# Fitting a nanobody to the strands of a Saprospiraceae sporulation protein

The site on this sporulation protein from a Saprospiraceae bacterium poses a mixed chemical problem. It is made mostly of strands, where hydrophobic side chains lie close to acidic ones and to exposed backbone. A binder has to cover the greasy surface while compensating any polar groups that it cuts off from water.

Target sequence: MFKKIKNILGIEGVKVKLDLPEEVQTKDGIIKGKLVFSSQTEQRVTEMSIKLIEKYRRGRNDSKLINEYLLGSIIVDMDLTIPENGEKTVEFELPFNKMLSEMDQLESKNFLAKALVKMAKKLKNVQSEYKVEASVVVQGTRLHPMDSQAIDLKQ

Starting nanobody (VHH): QVQLVESGGGLVQAGGSLRLSCAASGRTSSIYAMGWFRQAPGKEREFVAAINSLVPVTYYADSVKGRFTISRDNAKNTVYLQMNSLKPEDTAVYYCAALLGSSRNARDPSLYDYWGQGTQVTVSS

The two are predicted to dock like this:
């Protein structure tokens, strides 16, 4: 009774934590990471979703424009029991495709294009940031535990 | 395009074992999951087992759990179904299937994009 009530209200539940490499080579096309689950009570995880998101920022001062682009996504059904006061770790591979801005594509072609892209980014105040988001579905809860972690995509 | 080729079917006595193989070729990098389904005469195709290609998660029908083990060899793009403690009710044509993209439901045959030709498994009493 109390466990179900806590889960419905989101007071007690599964906590998730991403464990990712600090940087990933764009040419690899895949992020290998881990998702760590923990809980004070026994819980059952039925789905895991992992996404790589690019935040593309442009503009200056208070007029910044922010776009989000999905570079890769996996959604996995599962039947994972997290023991009371226990921990489980699930490894994953997240494929991605970095084809989001014309500026980034030009930069990768040659040295001169890299210099021109850098100058254009400064003039437009264009920046790209990357993060991995994880979200899970827990049996009997209304909230989806989640975590996110920044990651560097090189090249 | 993905091509799937099953092997390892045959006739076996009840209580015996068989190992099915499914070799995938073509554009295999887009495979999200591979599964085994079976169909007995006059019955609908049913889920047996599946394995995710990106996360080490396996799925089993209740009727085979504890007796069947699905595994994969990524280097060979091959998925195996080890079938132990076989029963006459396991008699069926076994199909390998591949699920592309990031679909959630590895148990639903209607979501699978590519299918093998099937291999017969017959369990005699």
């Amino acid at each position: 009774m109390f466990k179900k009530i806590k889960n419905i209200l989101g007071i007690e539940g599964v906590k998730v934590k991403l464990d990712l490499p600090e940087e990933v080579q764009t040419k690899d096309g895949i992020i290998k990471g881990k998702l760590v689950f923990s809980s004070q009570t026994e819980q059952r995880v039925t789905e895991m979703s992992i996404k790589l998101i690019e935040k593309y920022r442009r503009g200056r001062n208070d007029s910044k424009l922010i776009n989000e682009y999905l570079l890769g996504s996996i959604i996995v059904d599962m039947d994972l029991t997290i023991p009371e006061n226990g921990e489980k770790t699930v490894e994953f591979e997240l494929p991605f495709n970095k084809m989001l801005s014309e500026m980034d594509q030009l930069e990768s072609k040659n040295f001169l294009a890299k210099a021109l892209v850098k100058m254009a980014k400064k003039l437009k105040n264009v920046q790209s940031e990357y993060k991995v988001e994880a979200s899970v579905v827990v049996q009997g809860t209304r909230l989806h535990p989640m975590d996110s972690q920044a990651i560097d995509l090189k090249q | 395009q993905v091509q799937l080729v099953e092997s390892g079917g045959g006739l076996v006595q009840a209580g015996g074992s068989l190992r099915l193989s499914c070799a995938a070729s073509g554009r295999t990098s887009s495979i999200y999951a591979m599964g085994w389904f079976r169909q007995a005469p006059g019955k609908e195709r049913e889920f047996v087992a599946a394995i995710n290609s990106l996360v080490p998660v396996t799925y089993y029908a209740d009727s085979v759990k504890g007796r069947f083990t699905i595994s994969r060899d990524n280097a060979k793009n091959t998925v195996y179904l080890q079938m132990n403690s076989l029963k006459p009710e396991d008699t069926a044509v076994y199909y390998c299937a591949a699920l592309l993209g990031s679909s959630r439901n590895a148990r639903d045959p209607s979501l699978y994009d590519y299918w093998g030709q099937g291999t017969q498994v017959t369990v005699s009493s």

All structures and outcomes here are computed, so they are plausible predictions that no measurement has checked. Residues are numbered sequentially along each chain, not by an antibody scheme.

The starting design, which is the first baseline, meets the target mainly through its CDR2 loop, with further contacts from Tyr32 in CDR1 and Arg104 in CDR3. Every substitution is in the binder, and a variant replaces the baseline only if it is predicted to be better.

## Val57Lys

Val57 in CDR2 rests against the target's Val76 and Met78. With lysine here, the nanobody is likely a poorer binder than the baseline.

The variant cannot be placed reliably on the target, so its contacts are unknown. A charged side chain is plausibly a poor partner for these two hydrophobic residues.

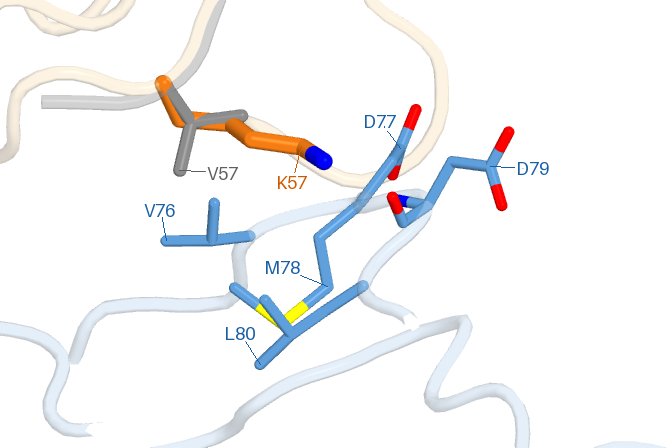
Val57Lys laid onto the baseline pose near target Val76, Asp77 and Met78, with the old side chain gray, the new one orange and target residues blue. The close-ups each come from a single predicted structure, whose polar contacts are dashed; some don't hold up in repeat predictions, and the text doesn't count them.

## Tyr59Lys

Tyr59 in CDR2 lies against the target's Asp77 and hydrogen-bonds to its backbone. In a word, the prediction for Tyr59Lys is worse.

No dependable binding geometry emerges. Lysine could in principle pair with the aspartate, but here it apparently fails to make up for the tyrosine's packing and hydrogen bond.

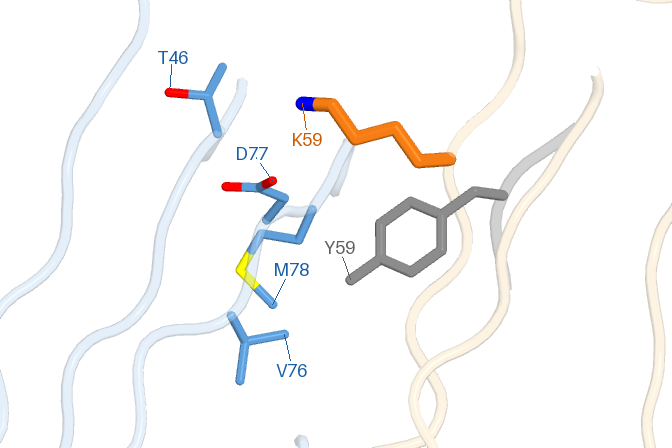
Tyr59Lys beside target Thr46, Val76, Asp77 and Met78.

## Leu54Ile + Pro56Asn

In CDR2, Leu54 shares a backbone hydrogen bond with the target's Glu93 and touches both Glu93 and Pro95, while Pro56 only grazes target Glu91. Modeling suggests that the binder loses affinity upon these substitutions.

The pose is uncertain. Isoleucine branches close to the main chain and might disturb the backbone pairing, but its effect cannot be separated from that of the asparagine.

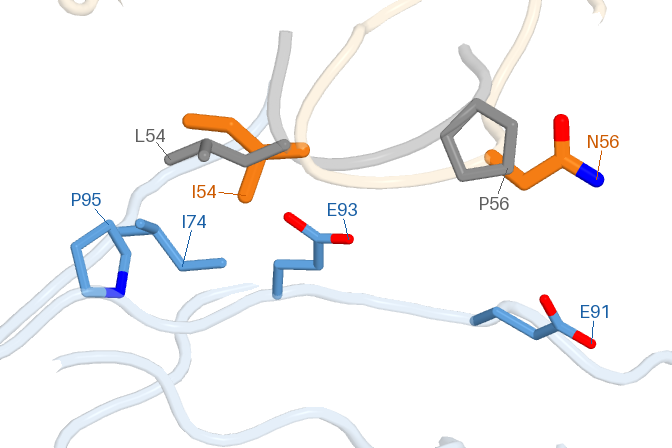
Leu54Ile + Pro56Asn with target Ile74, Glu91, Glu93 and Pro95.

## Leu54Phe + Arg104Pro

Leu54 sits over the target's Glu93 and Pro95. Arg104 in CDR3 forms a salt bridge with target Glu47 and leans on Ile75. For this variant the predicted affinity holds about steady, and the baseline stays as it is.

Phe54 keeps the leucine's contacts, including the backbone bond, and also reaches target Ile74. Pro104 loses the salt bridge and merely brushes target Glu47 and Asp77. A gain at one position may offset a loss at the other, or neither may matter much.

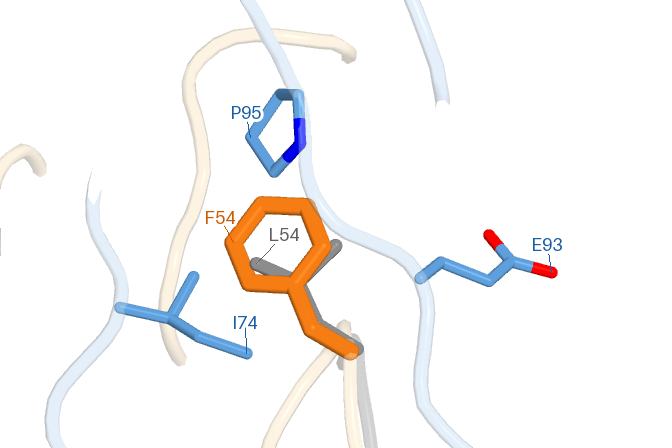
Leu54Phe among target Ile74, Glu93 and Pro95.

## Tyr32Trp + Leu54Gly

Tyr32 in CDR1 touches the target's Ile74 and hydrogen-bonds to the backbone of Ile75, while Leu54 covers target Glu93 and Pro95. Computed binding after these substitutions is worse than that of the baseline.

The model finds no convincing placement. Tryptophan lacks the tyrosine hydroxyl, and glycine removes a packing side chain while loosening the loop, so either could be responsible.

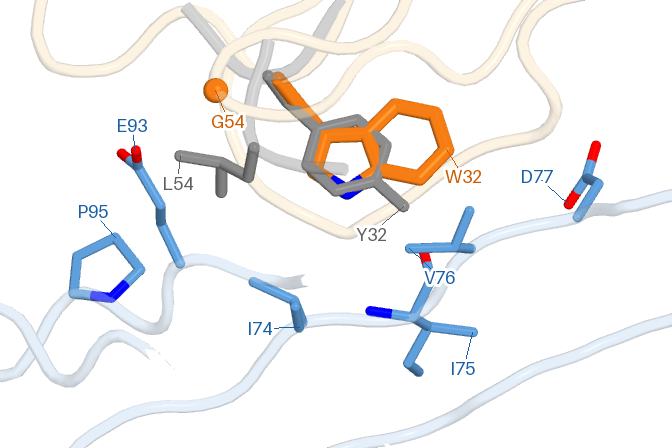
Tyr32Trp + Leu54Gly superimposed on the baseline pose, with target Ile74, Ile75, Glu93 and Pro95.

## Tyr32Leu + Asn52Leu + Val55Phe + Val57Tyr

Tyr32 contacts the target's Ile74 and Ile75. In CDR2, Asn52 skims target Val76, Val55 nestles among Met48, Val76 and Phe92, and Val57 meets Val76 and Met78. The fourfold variant is likely a weaker binder than the baseline.

Its interface cannot be read with confidence. Two aromatic rings in place of valines may crowd the hydrophobic patch, and leucine cannot make the hydroxyl bond of Tyr32, but no single cause is isolated.

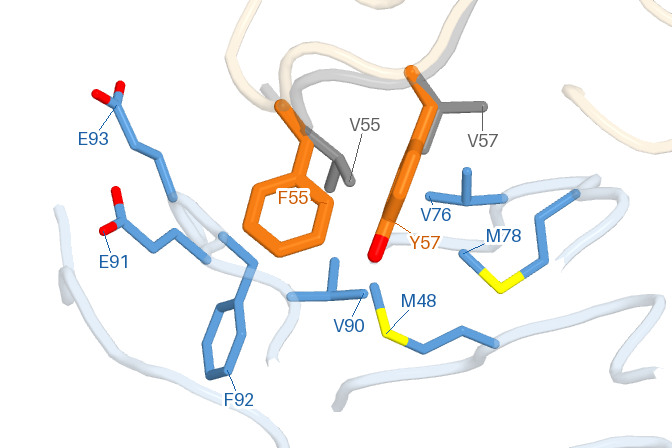
Val55Phe + Val57Tyr laid onto the baseline pose near target Met48, Val76, Met78 and Phe92.

## Val55Tyr + Ser102Tyr

Val55 occupies the patch formed by the target's Met48, Val76 and Phe92. Ser102 in CDR3 makes only glancing contact with target Ser73, Ile74 and Ile75. Summed up in a word, the modeled result is worse.

No trustworthy pose is available. A space that suits valine may be too tight for tyrosine, although the added bulk in CDR3 could also contribute.

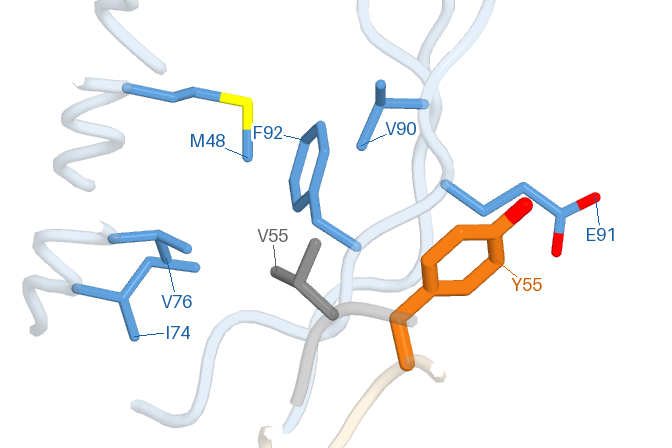
Val55Tyr overlaid on the baseline pose among target Met48, Val76, Val90 and Phe92.

## Pro56Leu + Val57Ile

Pro56 scarcely reaches the target's Glu91, and Val57 lies on target Val76 and Met78. Modeling suggests that this pair costs the binder affinity.

The variant's position on the target is unresolved, so contacts do not explain the loss. Changing two adjacent residues might alter the shape of CDR2.

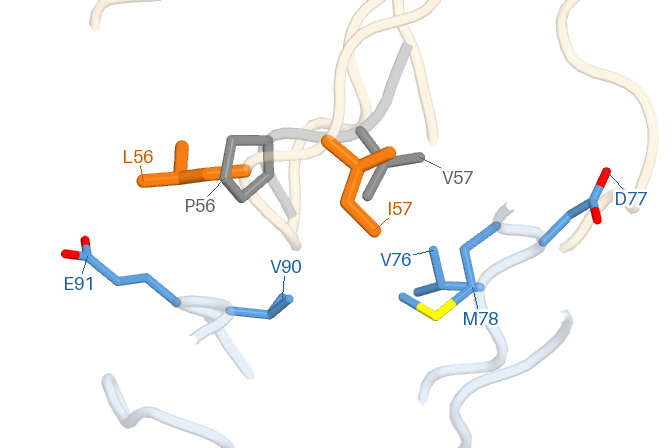
Pro56Leu + Val57Ile beside target Val76, Met78, Val90 and Glu91.

## Tyr32Arg + Leu54Val + Tyr59Asp + Ser103Gln

Tyr32, Leu54 and Tyr59 hydrogen-bond to the target backbone at Ile75, Glu93 and Asp77 respectively, and Ser103 in CDR3 lightly touches target Ile75. For this variant, the predicted affinity declines.

The model does not settle on a complex. Removing both tyrosines and putting a carboxylate near target Asp77 are reasonable suspects, but the four effects remain entangled.

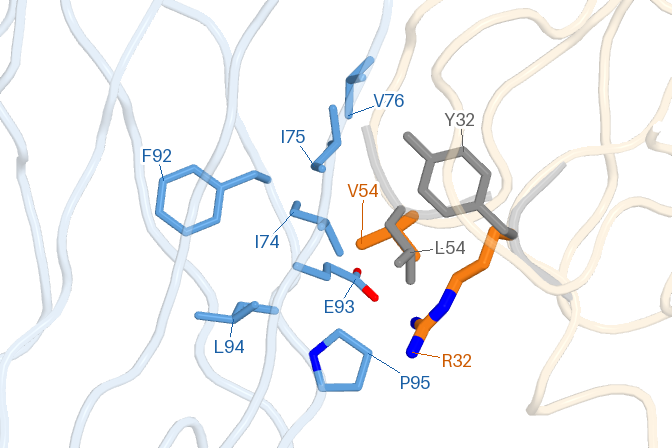
Tyr32Arg + Leu54Val laid onto the baseline pose, with target Ile74, Ile75, Glu93 and Pro95.

## Pro56Ser

The baseline is still the starting design, in which Pro56 has only marginal contact with the target's Glu91. Predicted binding after Pro56Ser is better, and this variant becomes the baseline.

Ser56 settles against Glu91 and hydrogen-bonds to its backbone through both main chain and side chain. Elsewhere, binder Asn52 gains packing with target Val76 and binder Arg104 with Asp77, while Tyr32 loses its packing against Ile74.

Proline has no backbone NH to donate, so replacing it probably helps the loop pair with the target strand. Asparagine and leucine also restore that NH, yet appear in poorer variants. Serine's small size and hydroxyl may be the difference, or their accompanying substitutions may have hidden a benefit.

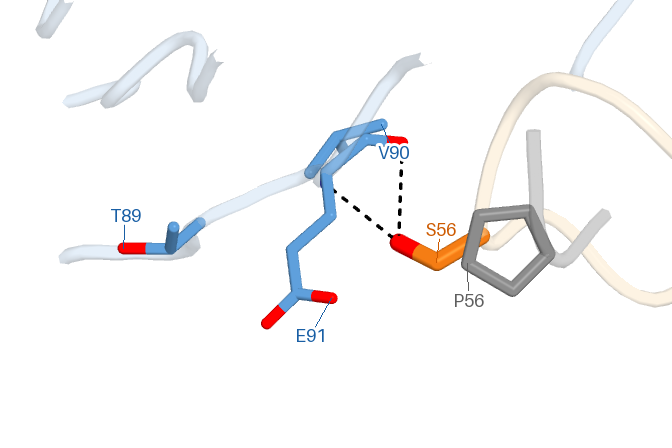
Pro56Ser alongside target Thr89, Val90 and Glu91.

## Val55Trp

In the new baseline, Val55 still sits against the target's Met48, Val76 and Phe92. With tryptophan here, the nanobody is likely a far poorer binder.

No credible pose remains. The indole is probably too large for the space and may hold the neighboring binder backbone away from target Glu91 and Glu93. That reading also fits the poorer variants carrying phenylalanine or tyrosine here.

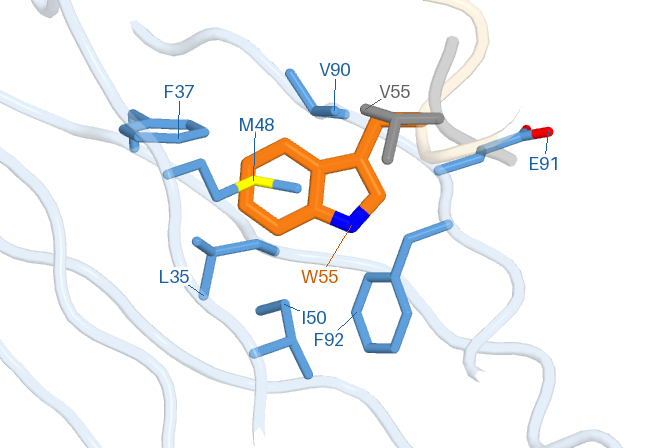
Val55Trp superimposed on the baseline pose among target Leu35, Phe37, Met48, Ile50 and Phe92.

## Leu54Arg + Tyr59Arg + Gly101Thr + Leu111Val

Leu54 pairs with the backbone of the target's Glu93 and touches Pro95, and Tyr59 bonds to the backbone of target Asp77. Gly101 and Leu111 in CDR3 have no lasting contact with the target. In a word, the prediction is better, and all four substitutions join Ser56 in the baseline.

Arg54 keeps the leucine's contacts and adds a salt bridge to Glu93. Arg59 trades the backbone bond for a salt bridge to Asp77 and lies along target Asp77, Met78 and Asp79. Thr101 and Val111 still make no steady contact.

Elsewhere, framework Lys65 gains a salt bridge to target Asp79, and binder Val57 reaches Val90. Binder Arg104 shifts its packing from Asp77 to Glu47, and Asn52 no longer rests on Val76. Matching the target's acidic groups is the likely benefit, though this variant alone cannot divide the credit.

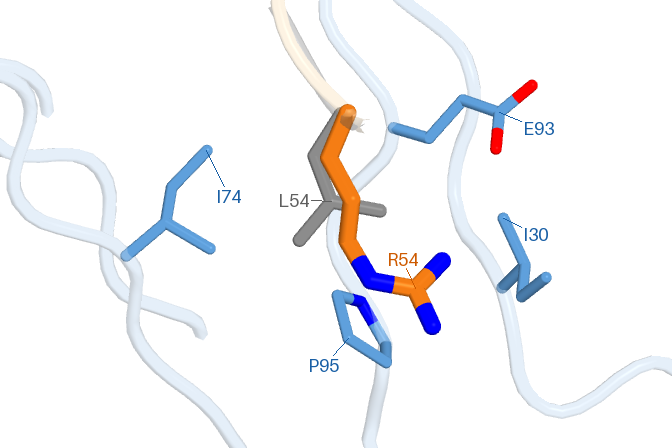
Leu54Arg with target Ile30, Ile74, Glu93 and Pro95.

## Arg59Tyr

This substitution restores tyrosine where Arg59 pairs with the target's Asp77 and runs alongside Met78 and Asp79. The computed affinity declines, so arginine stays.

Tyr59 recovers its bond to the Asp77 backbone and touches Asp77 and Met78, but the salt bridge and the Asp79 contact go. Binder Arg104 also loses its packing and salt bridge with target Glu47.

The reversion isolates a contribution from Arg59 in this background. Since lysine fares worse than tyrosine in the starting design, charge alone may not suffice. Arginine's reach and broad guanidinium group, or the surrounding substitutions, may matter too.

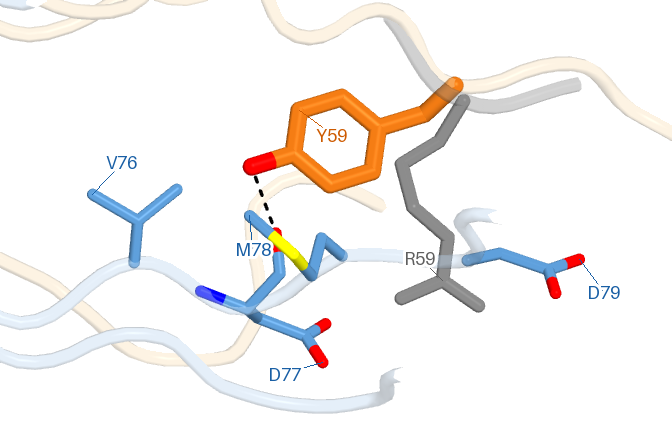
Arg59Tyr next to target Val76, Asp77, Met78 and Asp79.

## Ser102Pro + Asn105Ser

In CDR3, Ser102 now hydrogen-bonds to the backbone of the target's Ile75, and Asn105 just brushes target Asp77. Modeled binding after these substitutions is on par with the baseline, and neither is carried forward.

Pro102 gives up the hydrogen bond and only skirts target Ser73, Ile74 and Ile75, while Ser105 has no persistent contact. The lost interactions seem to contribute little.

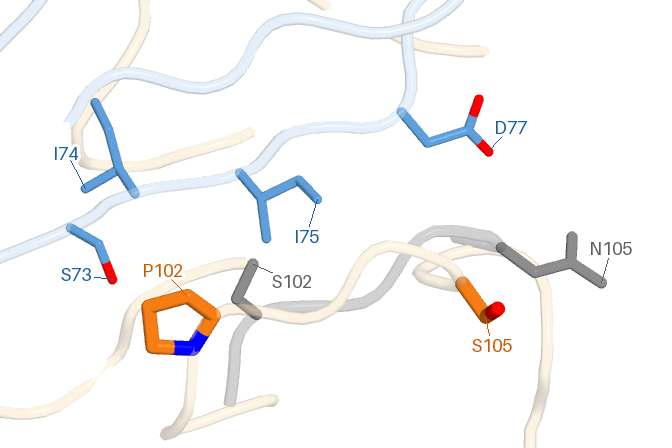
Ser102Pro + Asn105Ser near target Ser73, Ile74, Ile75 and Asp77.

## Ser53Phe + Val57Ile

In CDR2, Ser53 makes no stable contact with the target, and Val57 rests on target Met78 and Val90. The variant is likely a better binder than the baseline, and both substitutions are kept.

Ile57 touches the same two residues, and Phe53 gains no steady partner, so the contacts do not explain the improvement. Isoleucine may fill the space more fully, or phenylalanine may stabilize the loop. Ile57 also appears in the poorer variant with Leu56, so it does not guarantee a gain.

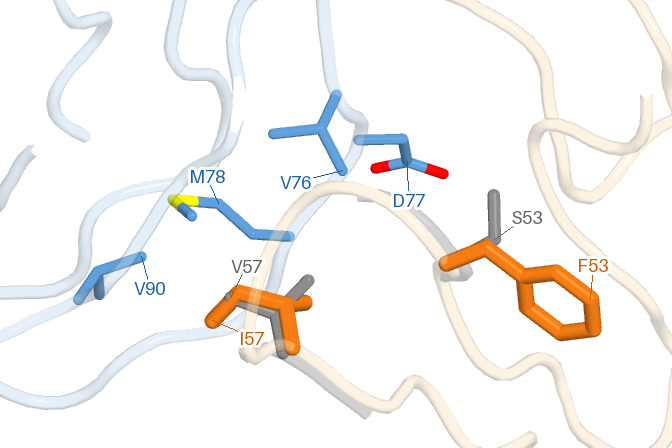
Ser53Phe + Val57Ile with target Val76, Asp77, Met78 and Val90.

## The resulting design

The best design carries Ser53Phe + Leu54Arg + Pro56Ser + Val57Ile + Tyr59Arg + Gly101Thr + Leu111Val. It is predicted to be far better than the start, with moderate confidence in the modeled interface.

Final sequence: QVQLVESGGGLVQAGGSLRLSCAASGRTSSIYAMGWFRQAPGKEREFVAAINFRVSITRYADSVKGRFTISRDNAKNTVYLQMNSLKPEDTAVYYCAALLTSSRNARDPSVYDYWGQGTQVTVSS

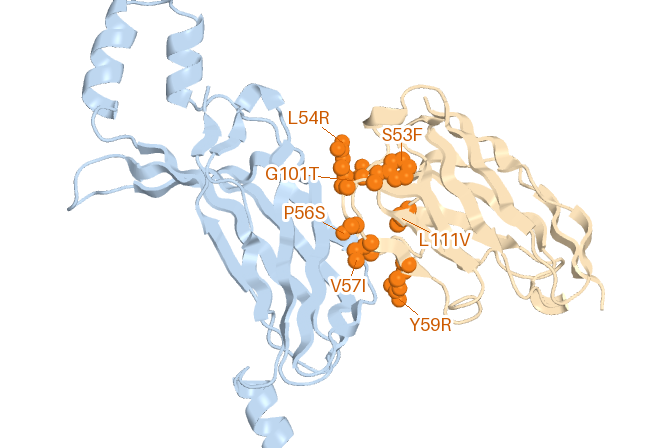
The whole final complex, with the target pale blue, the binder pale orange and side chains that differ from the start as orange spheres.

## What this target wants from a binder

The predictions favor a CDR2 that pairs with the target's backbone, through binder position 54 at Glu93 and position 56 at Glu91. Serine suits position 56, where its hydroxyl adds a further bond. Between them, position 55 favors a small hydrophobic side chain, valine, against target Met48, Val76 and Phe92. Position 57 suits an aliphatic residue, valine or isoleucine, over target Met78 and Val90.

Around that core, the predictions favor basic side chains that reach the target's carboxylates. Arg59 at target Asp77 has the most direct support. The final model also pairs binder Arg54 with Glu93, Arg104 with Glu47, Arg107 with Asp77 and Lys65 with Asp79, although Lys65 sits near the like charge of target Arg44. Binder Tyr32 and Ser102 cover target Ile74 and bond to the Ile75 backbone. CDR3 appears relatively tolerant, as variants with proline at 102 or 104 come out about level.

The predictions argue against aromatic bulk at position 55, tryptophan above all, and against lysine at 57 or 59, at least in the starting background. Replacing Tyr32, or putting glycine, valine or isoleucine at 54, also accompanies poorer predicted binding, though always alongside other substitutions.